The target was the cyanophage baseplate Pam3 plug gp18 domain-containing protein from Bacillota, or one domain of it.

Target sequence: MVNKINLTSIIDQTFSMTISWEDKNRSFTIHQSWNEEAEYWTIDLYDGNYRPLIMGIPLLCGHDLLEQYQYMQIGSLYIVNTGDSSIEQPSLMDIGNFELLWVTE

Starting nanobody, numbered sequentially along the chain: QVQLVESGGGLVQAGGSLRLSCAASRRGYIILVIAWFRQAPGKEREFVAKIRWSDGSTTYGDSVKGRFTISRDNAEYLVYLQMDSLKPEDTAVYYCAAKAINPRGPVVNQYDYWGQGTQVTVSS

Here is the predicted structure of the unmutated complex.
């Protein structure tokens, strides 16, 4: 199952979403922020009761962002360029060209 | 790996219409974007149109806006290019291409999967 997380260009925002997991809808809360020092976007992932799951995930292309969290059995996470640019990594201005996809079983 | 098969090319007179089809076999890959490109002899490959699979949004090259329409069937991974008001300069080999995630391998941000192409010829 592929669930799109709708990112924004706002440098610090928290939002909730519902994903399909094991044929059930489950709510999550996501804090999206821009790290000015390191020059990349990050997200913090919370469950539906605002309990922390994974904090400080860097949104960088090239691999499953949940690779080191496979033991938690919460799926795989990818950020990919599906937009109109050839930019290899999400930047402050180009985040809209990227999709964040949460792949669940 | 993703396999792409184009069909629907042929000979058509200027001002006519033609509809191309692209059938994608994902084989466990996650399809992100399906796009059409074209290449005329002696020219560089040109972007024509794309459809983003997550939300169905479409983007067109400047030379085809208002004349071509990309769409998808409600059936999975079948994409169409409706070409109207065809001109001789639309003559080219048309390629279907895809961006996709291999869930068991490295993730790339490029069109890595290409069909063999279908010839479109527009005569005066």

All structures and binding outcomes here are computational estimates, and none was measured.

## Mutant 1: I101P

The first replacement was I101P in the binder's CDR3, where isoleucine packed against the target's strand residues Y78 and V80. Predicted binding was sharply reduced, and no reliable complex emerged. Proline offers less hydrophobic reach and constrains the backbone, either of which may have unsettled the loop. The starting design remained the current lead.

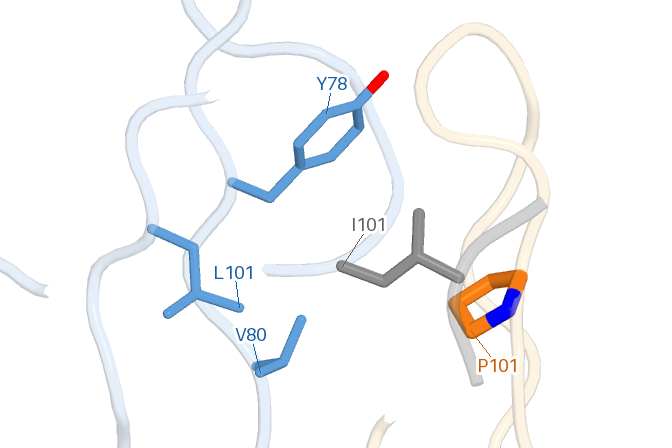
I101P near the target's Y78, V80 and L101, with the old side chain gray, the new one orange and target residues blue. Each close-up shows one of several predicted models, with close polar atoms joined by dashes; a bond that most other predictions lack is treated as absent in the text.

## Mutant 2: R52F, D55E and P106I

In CDR2, R52 lay against the target's T82 and E99, close to the like-charged K4, while D55 formed a salt bridge with that lysine. In CDR3, P106 grazed the target's G62. Together, R52F, D55E and P106I were predicted to impair binding severely. With no dependable pose, the loss could not be assigned to any one replacement.

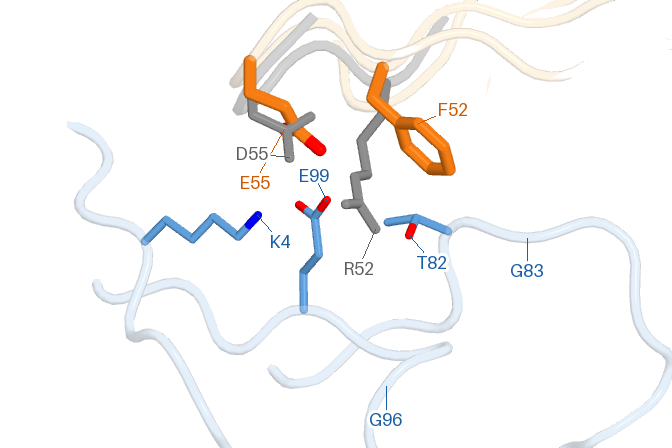
R52F and D55E with the target's K4, T82, G83, G96 and E99.

## Mutant 3: D55S

D55S alone changed the CDR2 aspartate that paired with the target's K4. This mutant ranked far lower than the current lead, and its placement on the target was uncertain. Serine is short and uncharged, so the result suggested that the salt bridge helped anchor CDR2.

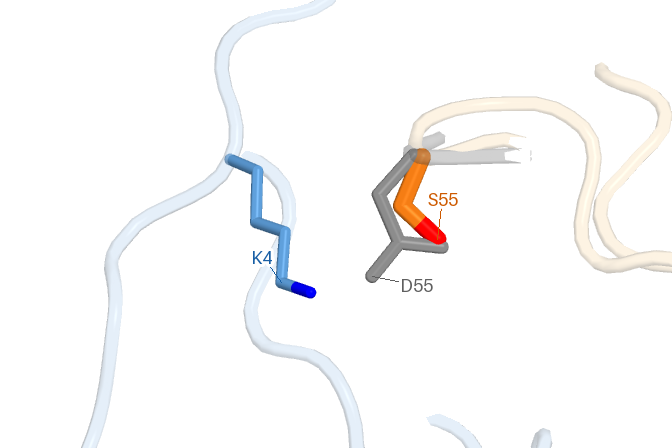
D55S laid onto the earlier design's pose, beside the target's K4.

## Mutant 4: L32V and P106Y

L32V shortened a CDR1 side chain resting on the target's V80 and T82, and P106Y put an aromatic ring where CDR3 brushed the target's G62. Predicted binding was improved, and the pair became part of the current lead.

V32 packed against the target's V80 and L101, while Y106 still only skimmed G62. The binder's R52 no longer sat near the target's K4 and S54 now packed on that lysine, although D55 approached the like-charged E99. A better hydrophobic fit and less repulsion at K4 may have contributed, but neither replacement was tested alone.

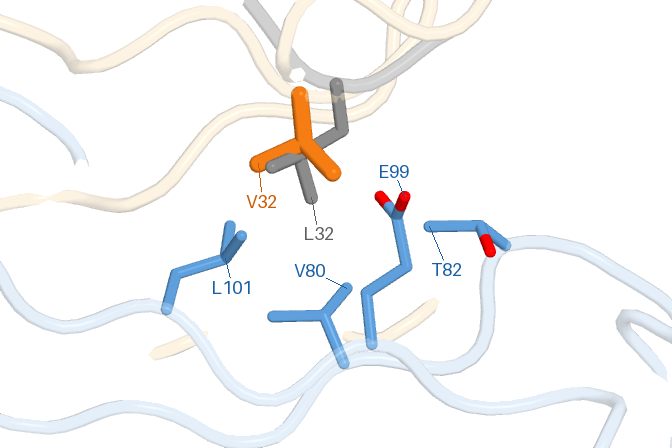
L32V among the target's V80, T82, E99 and L101.

## Mutant 5: S54R, I101F and P103T

S54 in CDR2 touched the target's K4 and hydrogen-bonded to E99. In CDR3, I101 lay on the target's Y78 and V80, and P103 lightly met Y78. The combination of S54R, I101F and P103T was expected to hurt binding badly and yielded no trustworthy pose. Arginine beside the target's lysine, crowding by phenylalanine and a loosened loop were all possible causes.

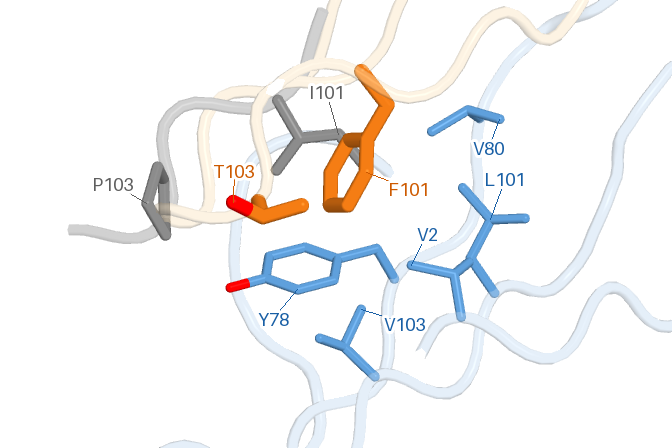
I101F and P103T with the target's V2, Y78, V80, L101 and V103.

## Mutant 6: R52L

R52L removed the charge from a CDR2 residue that packed against the target's T82 and E99. Predicted binding was essentially unchanged, and the current lead kept R52. Leucine retained the T82 contact but lost E99, while the binder's K99 gained hydrogen bonds to the target's N81 and S85. The arginine's charge therefore appeared dispensable.

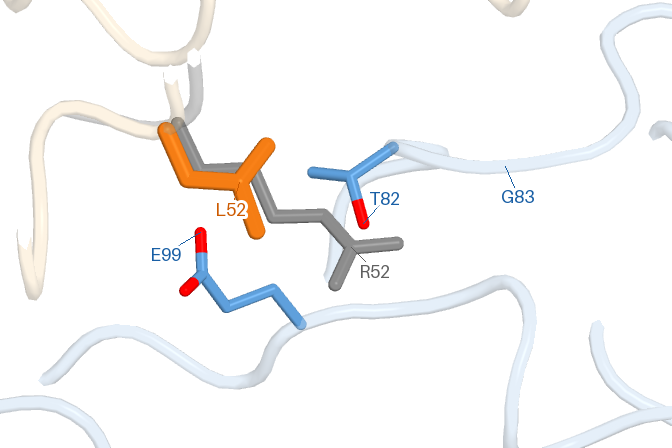
R52L next to the target's T82, G83 and E99.

## Mutant 7: V33H and K50Y

V33H and K50Y placed rings at two positions facing the target's T82. V33 in CDR1 had packed on it, and K50 in CDR2 had hydrogen-bonded to its backbone. Predicted binding fell steeply, with no credible docked structure. There may have been too little room for one or both rings against this loop.

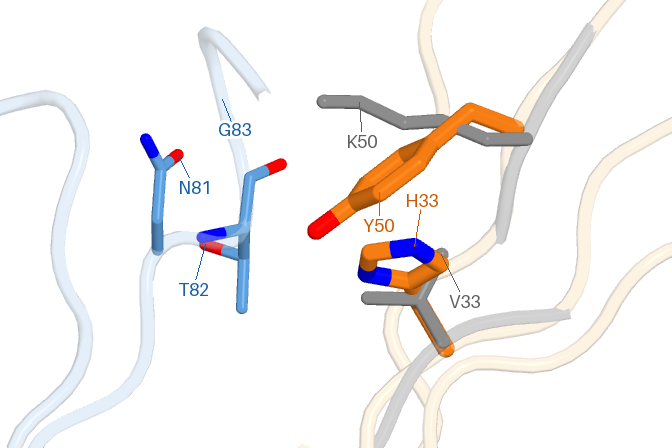
K50Y and V33H laid onto the earlier design's pose, near the target's N81, T82 and G83.

## Mutant 8: I30L and T59Q

I30L altered a CDR1 residue touching the target's V103, and T59Q lengthened a CDR2 residue that had no consistent partner. The mutant ranked about level with the current lead and was not adopted. L30 contacted the target's V2 instead, and Q59 reached D84 with a hydrogen bond. Such a bond may gain little if it merely replaces bonds to water.

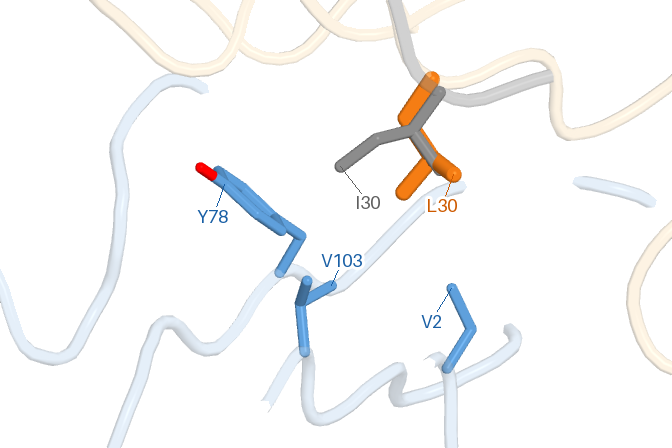
I30L with the target's V2, Y78 and V103.

## Mutant 9: V33A, Y106D and N109L

N109 in CDR3 packed on the target's C61, V80 and N81 and hydrogen-bonded to the backbone of N81 and E88. N109L came with V33A, at the contact with the target's T82, and Y106D, at the faint contact with G62. The set was predicted to impair binding heavily, and no pose was convincing. Leucine cannot make asparagine's side-chain hydrogen bonds, but reduced packing at position 33 or the added charge could also have mattered.

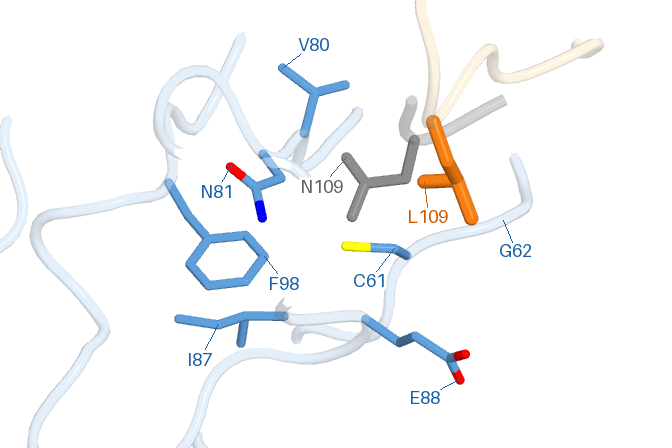
N109L surrounded by the target's C61, G62, V80, N81, I87, E88 and F98.

## Mutant 10: I30W and V107N

I30W enlarged the CDR1 residue on the target's V103. V107N made a CDR3 residue polar where it had packed on the target's G62, H63 and Y78 and shared a backbone hydrogen bond with G62. This mutant ranked far lower.

W30 touched the target's V2 and V103, but N107 held no stable contact. The binder's Y106 settled on G62 and H63, and R52 again neared the target's K4. CDR3 seemed to have lost a foothold, though either replacement could have caused that.

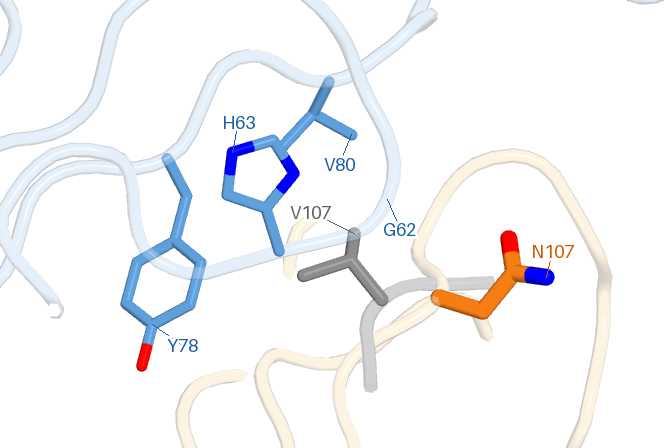
V107N, made here with I30W, beside the target's G62, H63, Y78 and V80.

## Mutant 11: V32I, D55S and N109D

V32I enlarged the binder residue on the target's V80 and L101, D55S changed the partner of K4, and N109D charged the residue bonded to the backbone of N81 and E88. Predicted binding was greatly reduced, and the complex could not be modelled reliably. D55S had already been damaging alone, so this said little about the other two.

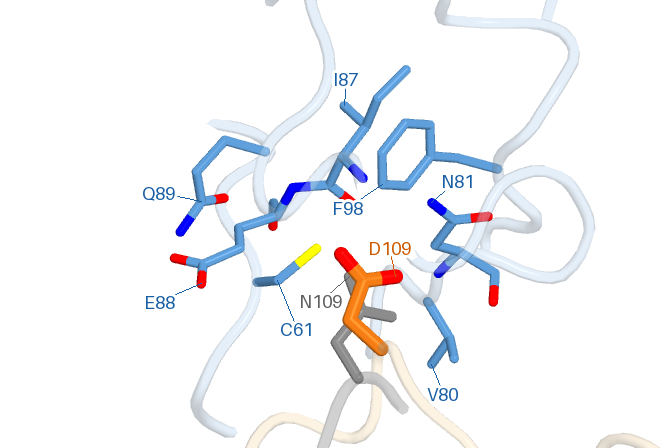
N109D laid onto the earlier design's pose, with the target's C61, V80, N81, I87, E88, Q89 and F98.

## Mutant 12: V107N

V107N was next made alone, at the valine lying against the target's G62, H63 and Y78. Predicted binding stayed about the same, as did the current lead. N107 lost the packing but kept the backbone pairing with G62 and added a hydrogen bond to that backbone. The binder's Y106 packed on G62 and H63, perhaps compensating, while R52 neared the target's K4. The large loss in mutant 10 thus probably required I30W, alone or in combination.

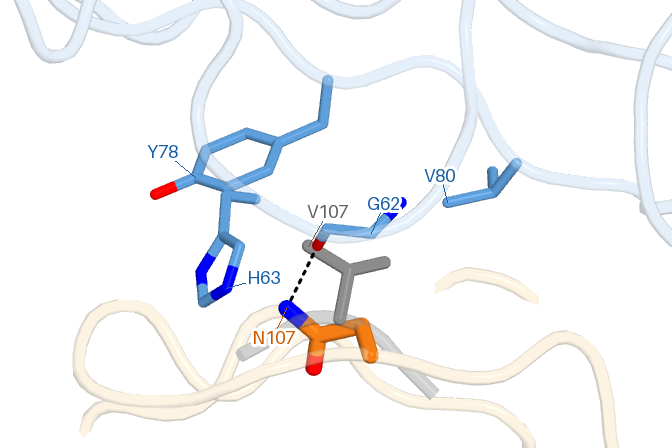
V107N alone, with the target's G62, H63, Y78 and V80.

## Mutant 13: N109D

N109D by itself swapped amide for carboxylate at the CDR3 position contacting the target's C61, V80, N81 and E88. It was expected to hurt binding. D109 made no lasting contact, and the binder's V107 lost its backbone bond to the target's G62. Aspartate has nearly the same shape as asparagine, but its side chain cannot donate hydrogen bonds and may have been repelled by E88.

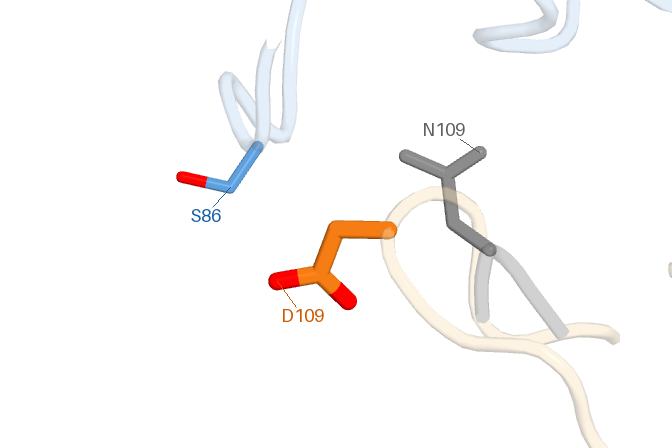
N109D near the target's S86, with the old binder laid onto the new pose.

## Mutant 14: G105A and N109F

G105A added a methyl group at a CDR3 position with no regular target contact. N109F put a ring in place of the amide bonded to the backbone of the target's N81 and E88. The mutant ranked far below the current lead.

A105 found no partner, and F109 packed on the target's C61, G62 and E88 without those hydrogen bonds. The binder's V32 lost the target's V80, and R52 drew near K4. Bulk apparently could not substitute for the amide, although alanine may also have strained the loop.

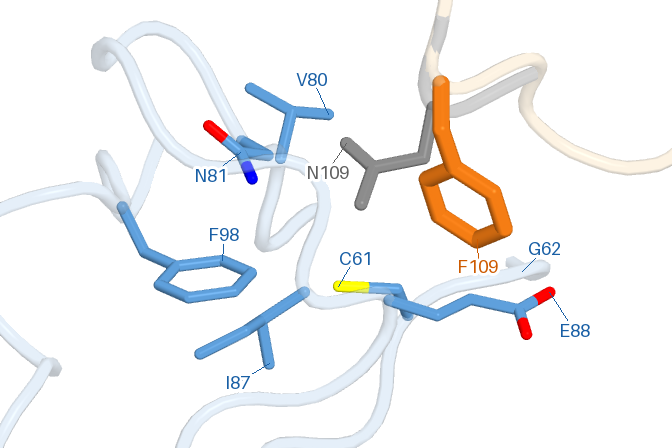
N109F with the target's C61, G62, V80, N81, I87, E88 and F98.

## Mutant 15: V107Y

V107Y introduced a large aromatic side chain where the binder's valine met the target's G62, H63 and Y78. It was predicted to improve binding and joined the current lead.

Y107 kept the backbone pairing with G62, extended its packing to the target's C61 and V80, and hydrogen-bonded to the backbone of G62 and I79. The binder's I30 also gained the target's Y78, and Y106 gained H63. Tyrosine probably filled the space between loop and strand, combining packing like valine's with polar bonding like asparagine's.

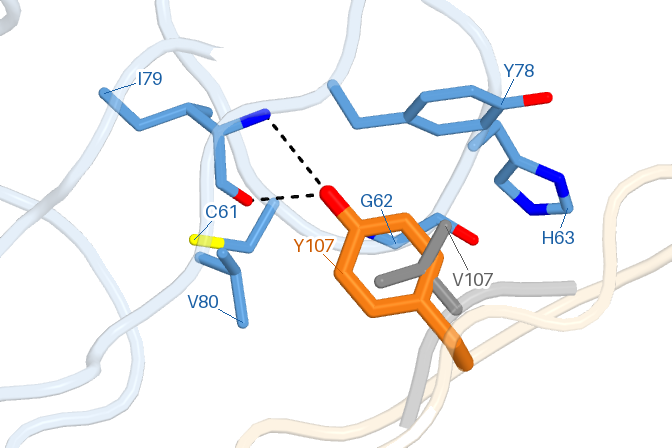
V107Y among the target's C61, G62, H63, Y78, I79 and V80.

## Mutant 16: G105W, Y107R and N109G

G105W, Y107R and N109G all fell in CDR3. G105 had skimmed the target's G62 and H63, Y107 had lain between that loop and the Y78 strand, and N109 had bonded to the backbone of N81 and E88. Predicted binding dropped drastically. The binder shifted, and none of the new residues kept a steady contact, though its I101 gained packing on the target's V80. Removing both likely anchors at once plausibly explained the shift.

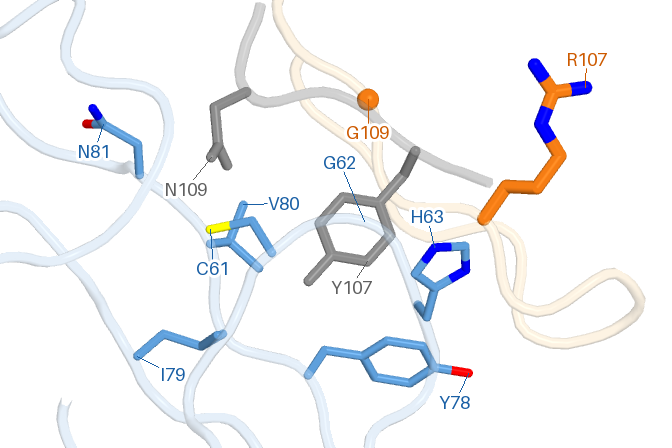
Y107R and N109G with the target's C61, G62, H63, Y78, I79, V80 and N81.

## Mutant 17: I30L, K50L and T59Q

The binder's I30 now rested on the target's Y78, and T59 brushed D84. K50 formed a salt bridge with D84 and hydrogen bonds to the backbone of T82 and G83. With I30L, K50L and T59Q, the mutant ranked higher and became the current lead.

L50 and the framework residue F47 packed on the target's D84. L30 only grazed the target's V2 and V103, as Q59 did T82, G83 and D84. The binder's R52 gained packing on the target's E99, and G105 made a backbone hydrogen bond with D64.

Since I30L with T59Q had been neutral earlier, K50L was a plausible contributor, perhaps because burying lysine cost more than its bonds returned. However, that earlier mutant lacked Y107, and K50L was never tested alone.

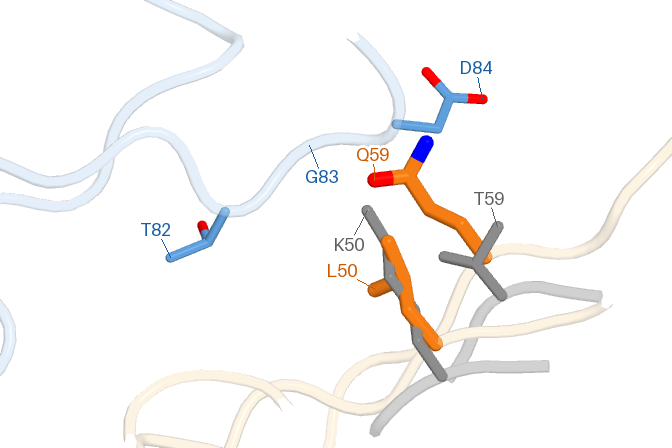
K50L and T59Q facing the target's T82, G83 and D84.

## The final design

Mutant 17 was the best design overall, with a confidently modelled interface and predicted binding far better than at the start. It carried I30L, L32V, K50L, T59Q, P106Y and V107Y.

Final nanobody sequence: QVQLVESGGGLVQAGGSLRLSCAASRRGYLIVVIAWFRQAPGKEREFVALIRWSDGSTQYGDSVKGRFTISRDNAEYLVYLQMDSLKPEDTAVYYCAAKAINPRGYYVNQYDYWGQGTQVTVSS

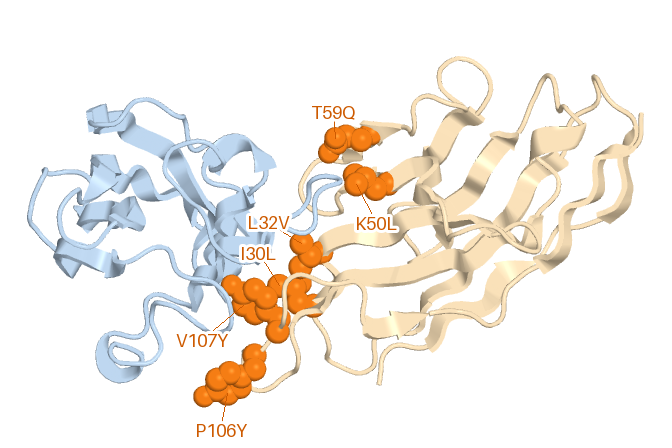
The whole final complex, with the target pale blue, the binder pale orange and side chains that differ from the start as orange spheres.

## What the predictions favored

In CDR3, the predictions favored tyrosine at 107, packed between the target's C61–H63 loop and Y78–V80 strand and bonded to their backbones. They also favored asparagine at 109 against the backbone of the target's N81 and E88, and isoleucine at 101 on Y78. In the final model, the binder's Y106 added packing on the target's H63 and a hydrogen bond to E67.

In CDR1 and CDR2, the best design used compact hydrophobic side chains: V32 on the target's V80 and L101, V33 on T82, and L50 on D84. The binder's D55 paired with the target's K4, with S54 bonding to E99 alongside, whereas position 52 tolerated either arginine or leucine.

The clearest changes to avoid were proline at binder position 101, serine at 55 and aspartate at 109, each of which reduced predicted binding alone. Tryptophan at 30, rings at 33 and 50, and the other replacements at 109 were also disfavored, though only in combinations.